Designing an antibody against a bacterial carrier domain

The target was a carrier domain-containing protein from Pseudomonadota: MSRPTFMTREWLNERVQSLVEEGELDPEESLVLYGLDSLSIMRFTAELKAQGVDVGFDELARRPTLSAWWALLSGSQAA

The starting antibody Fv, numbered sequentially along each chain, was: VH: QVQLVQSGAEVKKPGASVKVSCKAFGYTSTRYSIHWVRQAPGQGLEWVGWIRLNSGRTNYAQKFQGRVTMTRDTSISTAYMELSRLRSDDTAVYYCARRIRKKKSHYIWGQGTMVTVSS VL: DIQMTQSPSSVSASVGDRVTIACRASESSPNGDNWYQQRPGKAPQLLIYAAGKRASGVPSRFSGSGSGTDFTLTINSLQPEDFATYYCQQQDFSTYTFGGGTKLEIK

Predicted complex (target, then binder):
């Protein structure tokens, strides 16, 4: 397992809230509609890499939703 | 109720700079972006860029890169857009706007600031 | 930056008509597109976001559809207050781009 135990679905929710504009999150809506930008994605990928989670910019940017990001984090762990 | 109020009309000569302000009323959060959009007389809308109030991060349309600077002062809930080396085709109404997202999205727009560049 | 091609540039229609406006992006975006209405002398107002979601307060006669690079706005049963200019918009992670606009004139 490469994903730290603290990186739960709830942790991801809170982390994403800090990357976007205030407002309710729909897990299936594009985070770009909430103000997500490329710099935030690059910083988040660096944070993940520092914790041993190898999920890249392109993977996050392709489907920038809370649900898709959780699937990537869970799949990275499962793989 | 959120409201955006912009500074008044400006008349400038080519080569000068202009700085337009956008003050927000009716809330205290800084976790949002202010977008700047312009419209030349009789023409369509053109996105200039955005600034995130809490961080000061910016993104500009490629066309304006190197000529536009967006800043903010969170203590007075105000965003600024400065455009330098003005030319006649910069004549436009400049709007600031913010997205409000509660259940369904909408935008709050400033009243617009006319900037006229003429020799 | 994404380029947007919007058509037609203008359309004349009667009250009660169905009008469809098209927009094509130079690149696909995962965000869908947005549609704005601008009445003469007023700031634009958001109508549709994420390709098909109606913004707050928007009547159900406005609908959006499309995916990838091709998007449409449809106005069913055109009303006199719908006389305006309509703009599509795409966004990527850094920038936003408006289409050229469609002026809707009511006969």
């Amino acid at each position: 397992m490469s994903r730290p135990t603290f990186m739960t679905r709830e942790w991801l929710n809170e982390r994403v809230q800090s990357l976007v504009e205030e407002g309710e999150l729909d897990p299936e809506e594009s985070l770009v509609l909430y103000g997500l930008d490329s710099l935030s994605i690059m910083r988040f990928t660096a944070e993940l890499k520092a914790q041993g989670v190898d999920v890249g910019f392109d993977e996050l940017a392709r489907r920038p939703t809370l649900s898709a990001w959780w699937a990537l984090l869970s799949g990275s762990q499962a793989a | 109720q959120v409201q955006l109020v912009q500074s008044g009309a400006e008349v400038k000569k080519p080569g000068a700079s202009v700085k337009v302000s956008c003050k927000a009323f009716g809330y205290t959060s800084t976790r949002y972006s202010i977008h700047w959009v312009r419209q030349a007389p009789g023409q369509g809308l053109e996105w200039v860029g955005w600034i995130r109030l809490n961080s000061g991060r910016t993104n500009y349309a490629q066309k304006f890169q190197g000529r536009v600077t967006m800043t903010r002062d969170t203590s007075i809930s105000t965003a600024y857009m400065e455009l330098s080396r003005l030319r006649s085709d910069d004549t436009a109404v400049y709007y600031c706007a913010r997205r409000i997202r509660k259940k369904k999205s909408h935008y709050i727009w400033g009243q617009g600031t006319m900037v006229t560049v003429s020799s | 930056d994404i380029q947007m091609t919007q058509s037609p540039s203008s359309v004349s229609a009667s009250v009660g008509d169905r009008v469809t406006i098209a927009c094509r992006a130079s690149e696909s975006s995962p965000n869908g597109d947005n549609w704005y209405q601008q009445r003469p002398g007023k700031a634009p107002q958001l109508l549709i976001y994420a390709a098909g979601k109606r913004a707050s307060g928007v009547p159900s006669r406005f609908s959006g559809s499309g995916s990838g690079t091709d998007f449409t706005l449809t106005i069913n049963s055109l009303q006199p207050e719908d006389f305006a200019t309509y703009y599509c918009q795409q966004q990527d992670f850094s920038t936003y781009t408006f289409g050229g606009g469609t002026k809707l004139e009511i006969k």

All structures and binding effects here are model predictions, and experiments might show something different.

The first design combined heavy R57F with light Y49L and was predicted to perform worse than the starting antibody, which remained the reference, meaning the best design so far. Heavy R57 had formed a salt bridge with target D37 and rested against L39, while light Y49 had lain against target E29. The mutant could not be placed reliably, leaving its contacts unknown.

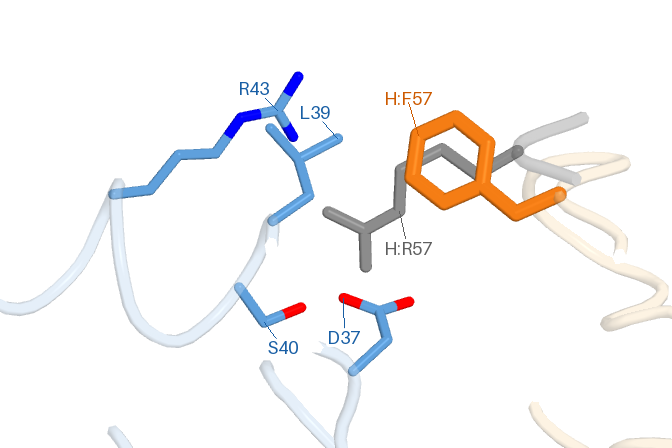
Heavy R57F near target D37 and L39, with the old side chain gray, the new one orange and target residues blue. Each close-up shows one of several predicted models, with close polar atoms joined by dashes; a bond that most other predictions lack is treated as absent in the text.

Heavy R101G gave a far stronger predicted binder and became the reference. This CDR-H3 arginine had hydrogen-bonded to the backbone of target G23 and E24 and touched Y34. Glycine made no lasting contact, but heavy R99 gained a salt bridge to target E21, a bond to the E22 backbone and packing against Y34. Removing a bulky side chain may have let the loop position R99 better.

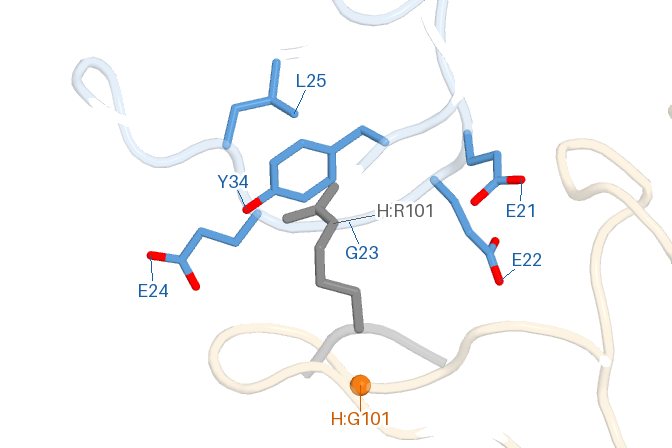
Heavy R101G beside target E21, G23, E24 and Y34.

The antibody bearing light P30N and Y49M was expected to stick less well than the reference. Light position 30 traded packing against target P64 for a hydrogen bond to the R62 backbone, and methionine lost the tyrosine's faint contact with target E29 and L33. Either mutation could have been responsible.

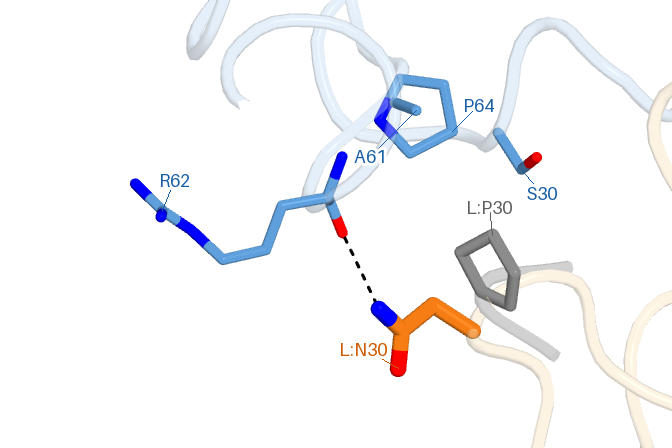
Light P30N near target R62 and P64.

Heavy R57Y came out weaker than the reference in the prediction. Tyrosine still leaned on target L39 but could not form the salt bridge with D37, suggesting that positive charge mattered at this CDR-H2 position. Heavy R99 also lost its new contacts, although heavy K103 paired with target D26.

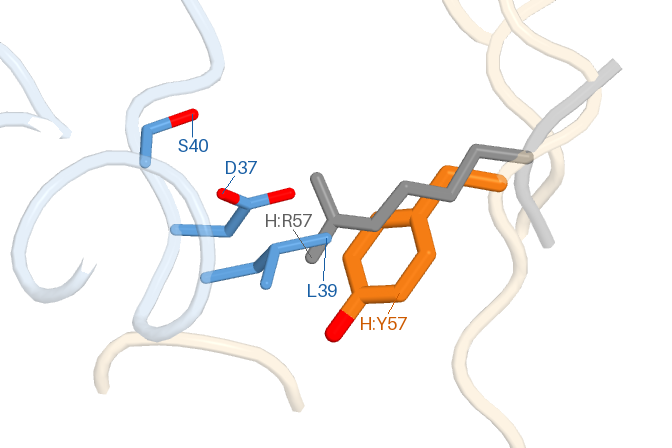
Heavy R57Y beside target D37 and L39.

Relative to the reference, heavy Y32G with light Y49W greatly weakened the predicted association. Heavy Y32 had only grazed target E21, and light Y49 had brushed E29 and L33. Such faint contacts did not explain the drop, and the mutant had no dependable binding position to inspect.

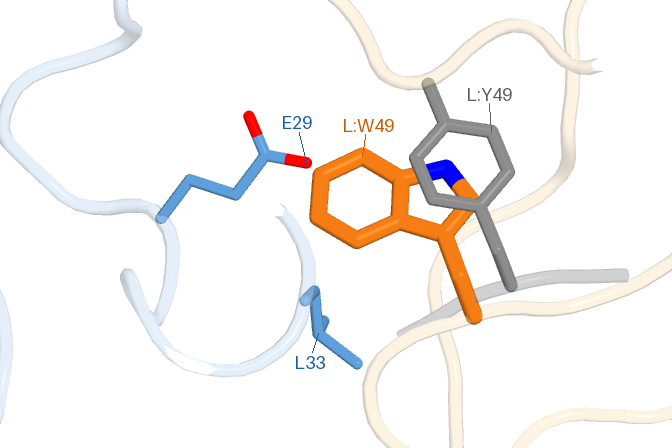
Light Y49W near target E29 and L33.

The modeled complex suggested that heavy R31S with R57Y loosened binding greatly compared with the reference. In CDR-H1, serine kept the backbone pairing with target E22 but lost arginine's hydrogen bonds to Q17 and E21. The salt bridge to target D37 disappeared again, and heavy K104 replaced heavy R99 at target E21, E22 and Y34. Since R57Y alone had cost less, serine probably added to the loss.

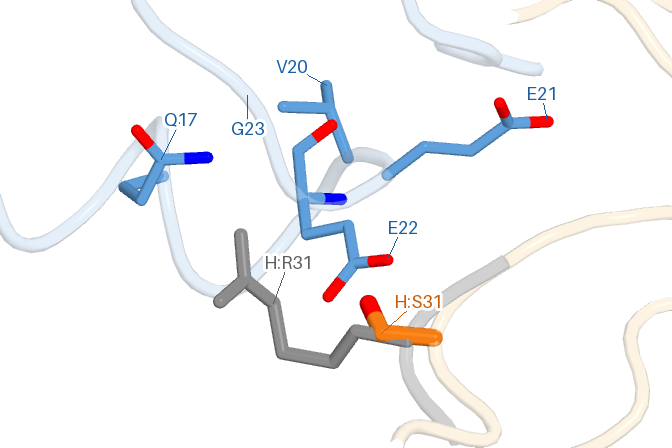
Heavy R31S beside target Q17, E21 and E22.

The design with heavy R98L and light F93R was predicted to perform far worse than the reference. Heavy R98 had formed a salt bridge with target E22, and light F93 had nestled among target V32, I41, A61 and P64. Leucine cannot pair with an acid, and arginine plausibly suited that greasy patch poorly, but no reliable complex emerged to show either effect.

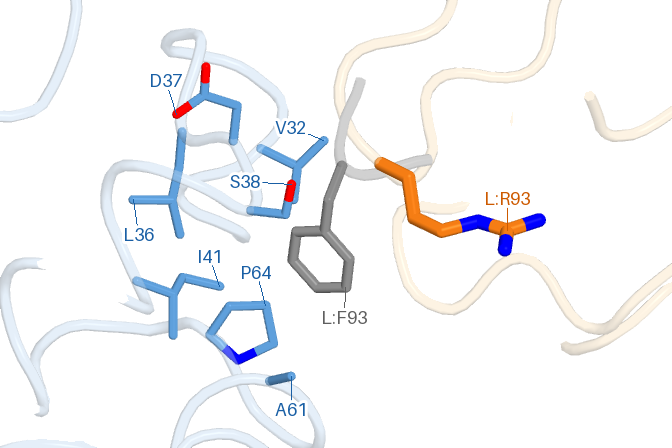
Light F93R, laid onto the earlier design's pose, among target V32, I41, A61 and P64.

Light Y96M made a weaker predicted binder than the reference. The CDR-L3 tyrosine had just reached target V32, whereas methionine held no contact, and light K53 lost its packing against target E29. These small changes offered no clear explanation.

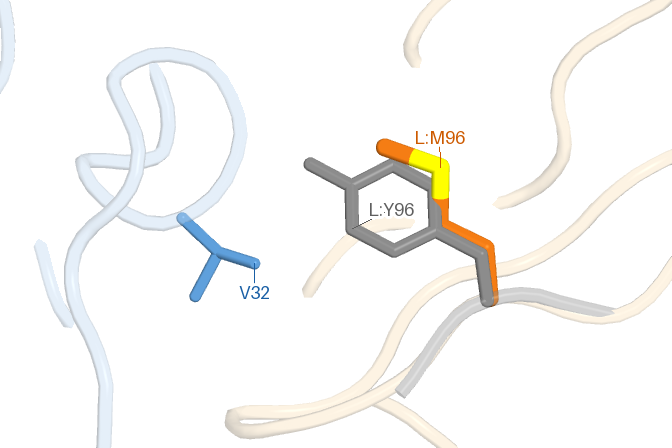
Light Y96M near target V32.

The antibody bearing light P30Y was expected to stick about as well as the reference, which was retained. Tyrosine left target P64 to lie against V32, and its backbone bonded to target S30. Neighboring light N31 lost its own V32 contact, so gains and losses may have canceled.

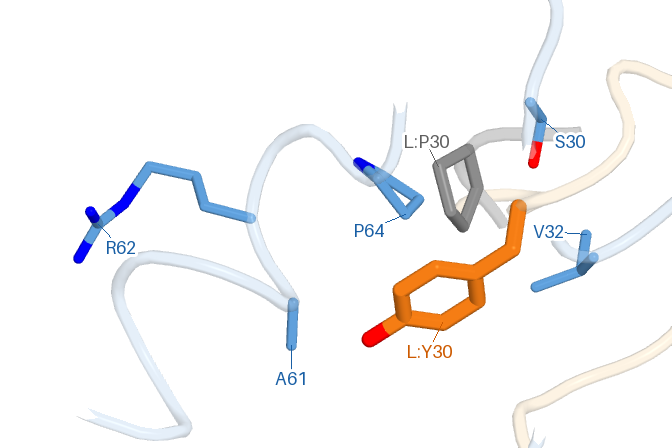
Light P30Y near target S30, V32 and P64.

Heavy R99H with light N31T was computed to be far weaker than the reference. Histidine only skimmed target E21, giving up arginine's salt bridge and its contacts with E22 and Y34, though heavy K104 partly filled in. Threonine preserved the packing against target V32 and L33, making the heavy mutation the likelier cause, although neither was tested alone.

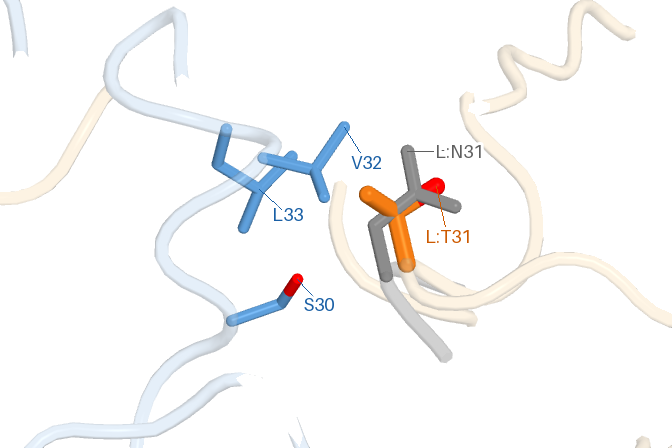
Light N31T beside target S30, V32 and L33.

Heavy R52K with light S94D strengthened the predicted association, and both joined the reference. Lysine kept the hydrogen bond to the target G35 backbone and added a salt bridge with D37. Where serine had hardly met target S38, aspartate bonded to its side chain and backbone, despite sitting near the like-charged D37. Either mutation, or both, could have supplied the gain.

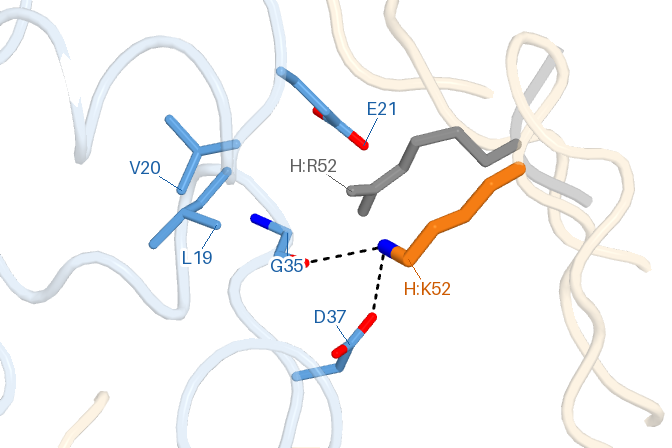
Heavy R52K beside target G35 and D37.

The modeled complex suggested that heavy K52N bound far more loosely than this new reference. Shorter and uncharged, asparagine lost hold of both target G35 and D37, which pointed to a need for reach and positive charge here.

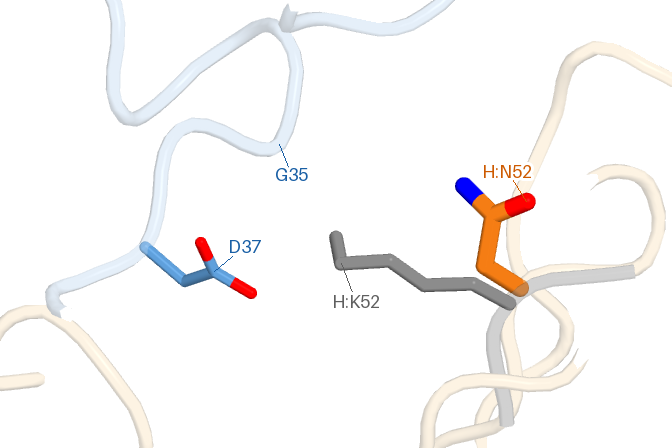
Heavy K52N near target G35 and D37.

Heavy S33K was predicted to perform on par with the reference and was not kept. Lysine retained the backbone bond to target E21 but exchanged serine's other bond there for a salt bridge with D37 and a bond to the G35 backbone. Heavy K52 lost its own G35 bond, so the lysines may have competed for one site.

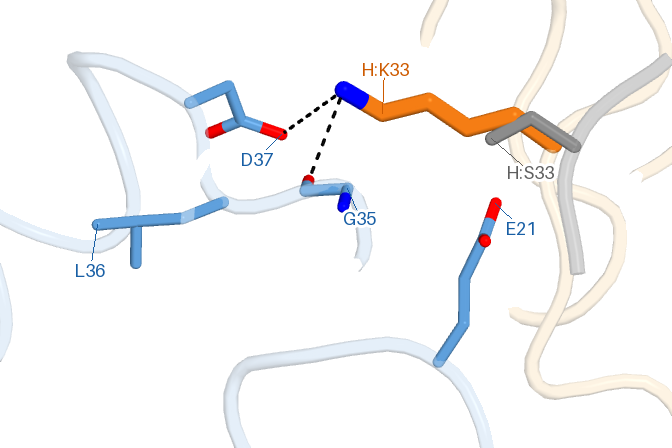
Heavy S33K beside target E21, G35 and D37.

Heavy S29E with light F93S gave a weaker predicted binder than the reference. Glutamate lost serine's hydrogen bond to target E22 and set one acid against another. Light S93 touched only target D37, abandoning the ring's contacts with V32, S38, I41, A61 and P64. Both changes looked unfavorable, but their effects were not separated.

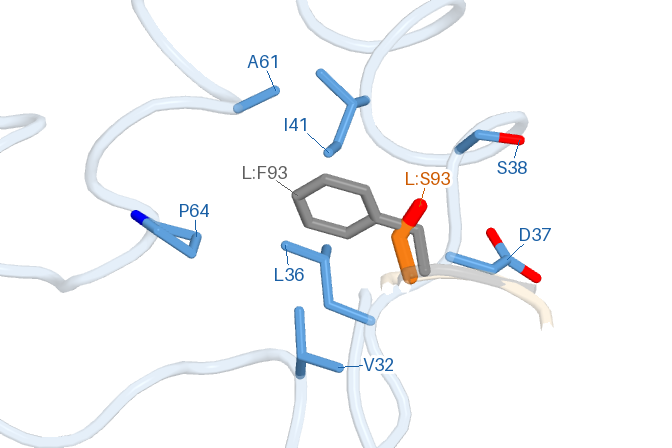
Light F93S among target V32, D37, I41 and P64.

The antibody bearing heavy R31T and S105F was expected to stick better than the reference, and replaced it. Threonine gave up arginine's bonds to the target Q17 and V20 backbones, instead resting against E21 and bonding to the E22 backbone. Phenylalanine reached target L33 and Y34, where serine had made no stable contact. Heavy Y27 and Y32 also engaged target E22, so the benefit could have come from either loop.

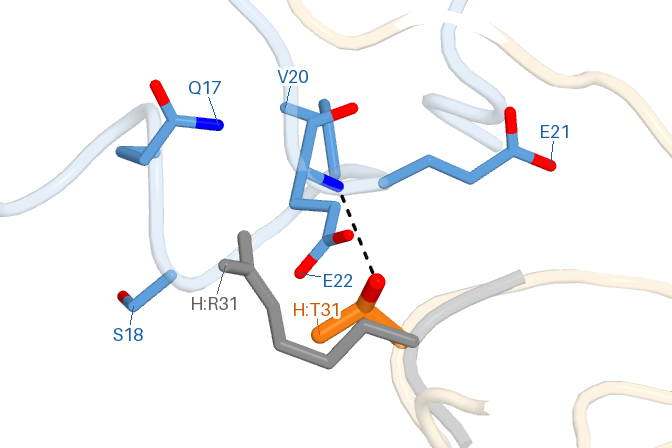
Heavy R31T beside target Q17, V20, E21 and E22.

Light P30Y, tried against the updated reference, was again about equivalent in the prediction and was left out. This time tyrosine kept target P64 while adding S30 and V32, but light N31 once more lost V32, perhaps offsetting the gain.

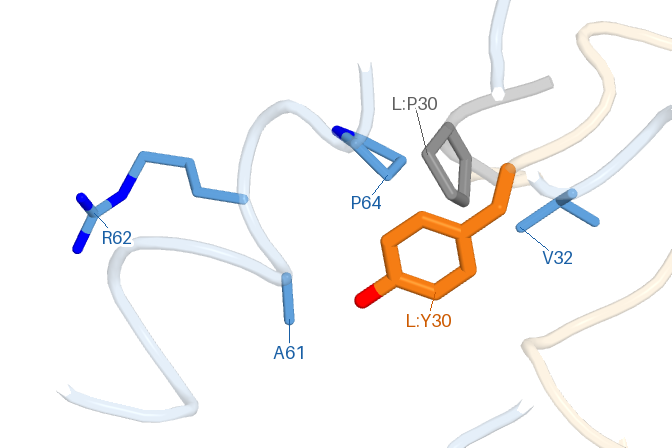
Light P30Y near target V32 and P64.

Relative to the reference, heavy F105V with light Y96N left the predicted association about the same, and neither was adopted. Valine lost the packing against target L33 and Y34, while light positions 96 and 91 both lost contact with target V32. The contacts did not explain this tolerance, which cautioned against crediting heavy F105 alone for the earlier gain.

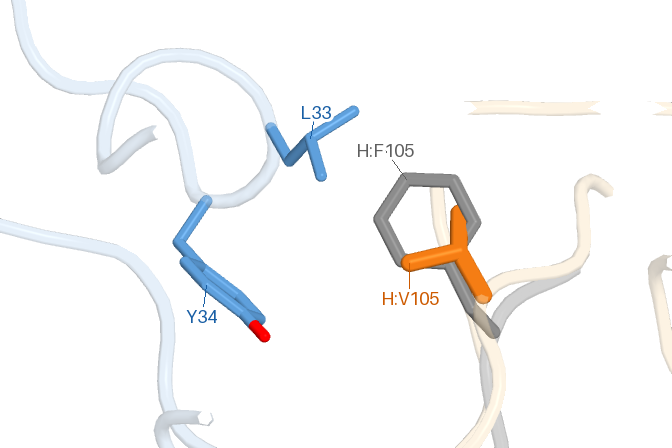
Heavy F105V near target L33 and Y34.

The best design carried heavy R31T, R52K, R101G and S105F with light S94D, and was predicted to bind far better than the start, with a confidently modeled interface: VH: QVQLVQSGAEVKKPGASVKVSCKAFGYTSTTYSIHWVRQAPGQGLEWVGWIKLNSGRTNYAQKFQGRVTMTRDTSISTAYMELSRLRSDDTAVYYCARRIGKKKFHYIWGQGTMVTVSS VL: DIQMTQSPSSVSASVGDRVTIACRASESSPNGDNWYQQRPGKAPQLLIYAAGKRASGVPSRFSGSGSGTDFTLTINSLQPEDFATYYCQQQDFDTYTFGGGTKLEIK

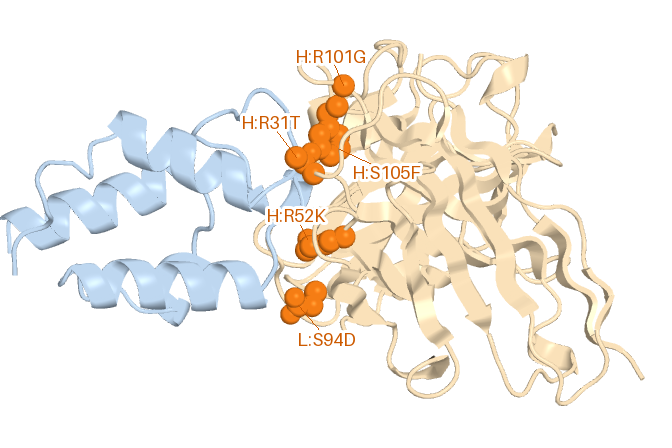
The final complex, with the target pale blue, the antibody pale orange and side chains that differ from the start as orange spheres.

Against this acidic target, the predictions favored well-placed positive charge: lysine at heavy 52 and arginine at heavy 57 near target D37, and arginine at heavy 99 against target E21. Extra charge did not always help, since glycine did far better than arginine at heavy 101 and lysine at heavy 33 added nothing. Around target E21 and E22, the favored design used hydroxyl-bearing residues, including heavy S29, T31 and Y32. On the light chain, it placed aromatic F93 against the hydrophobic patch of target V32, I41, A61 and P64, with D94 accepting hydrogen bonds from target S38.

The predictions argued against neutral replacements at heavy 52 and 57 and against methionine at light 96. On the less direct evidence of paired mutations, they also discouraged giving up heavy R99, light Y49 or light F93.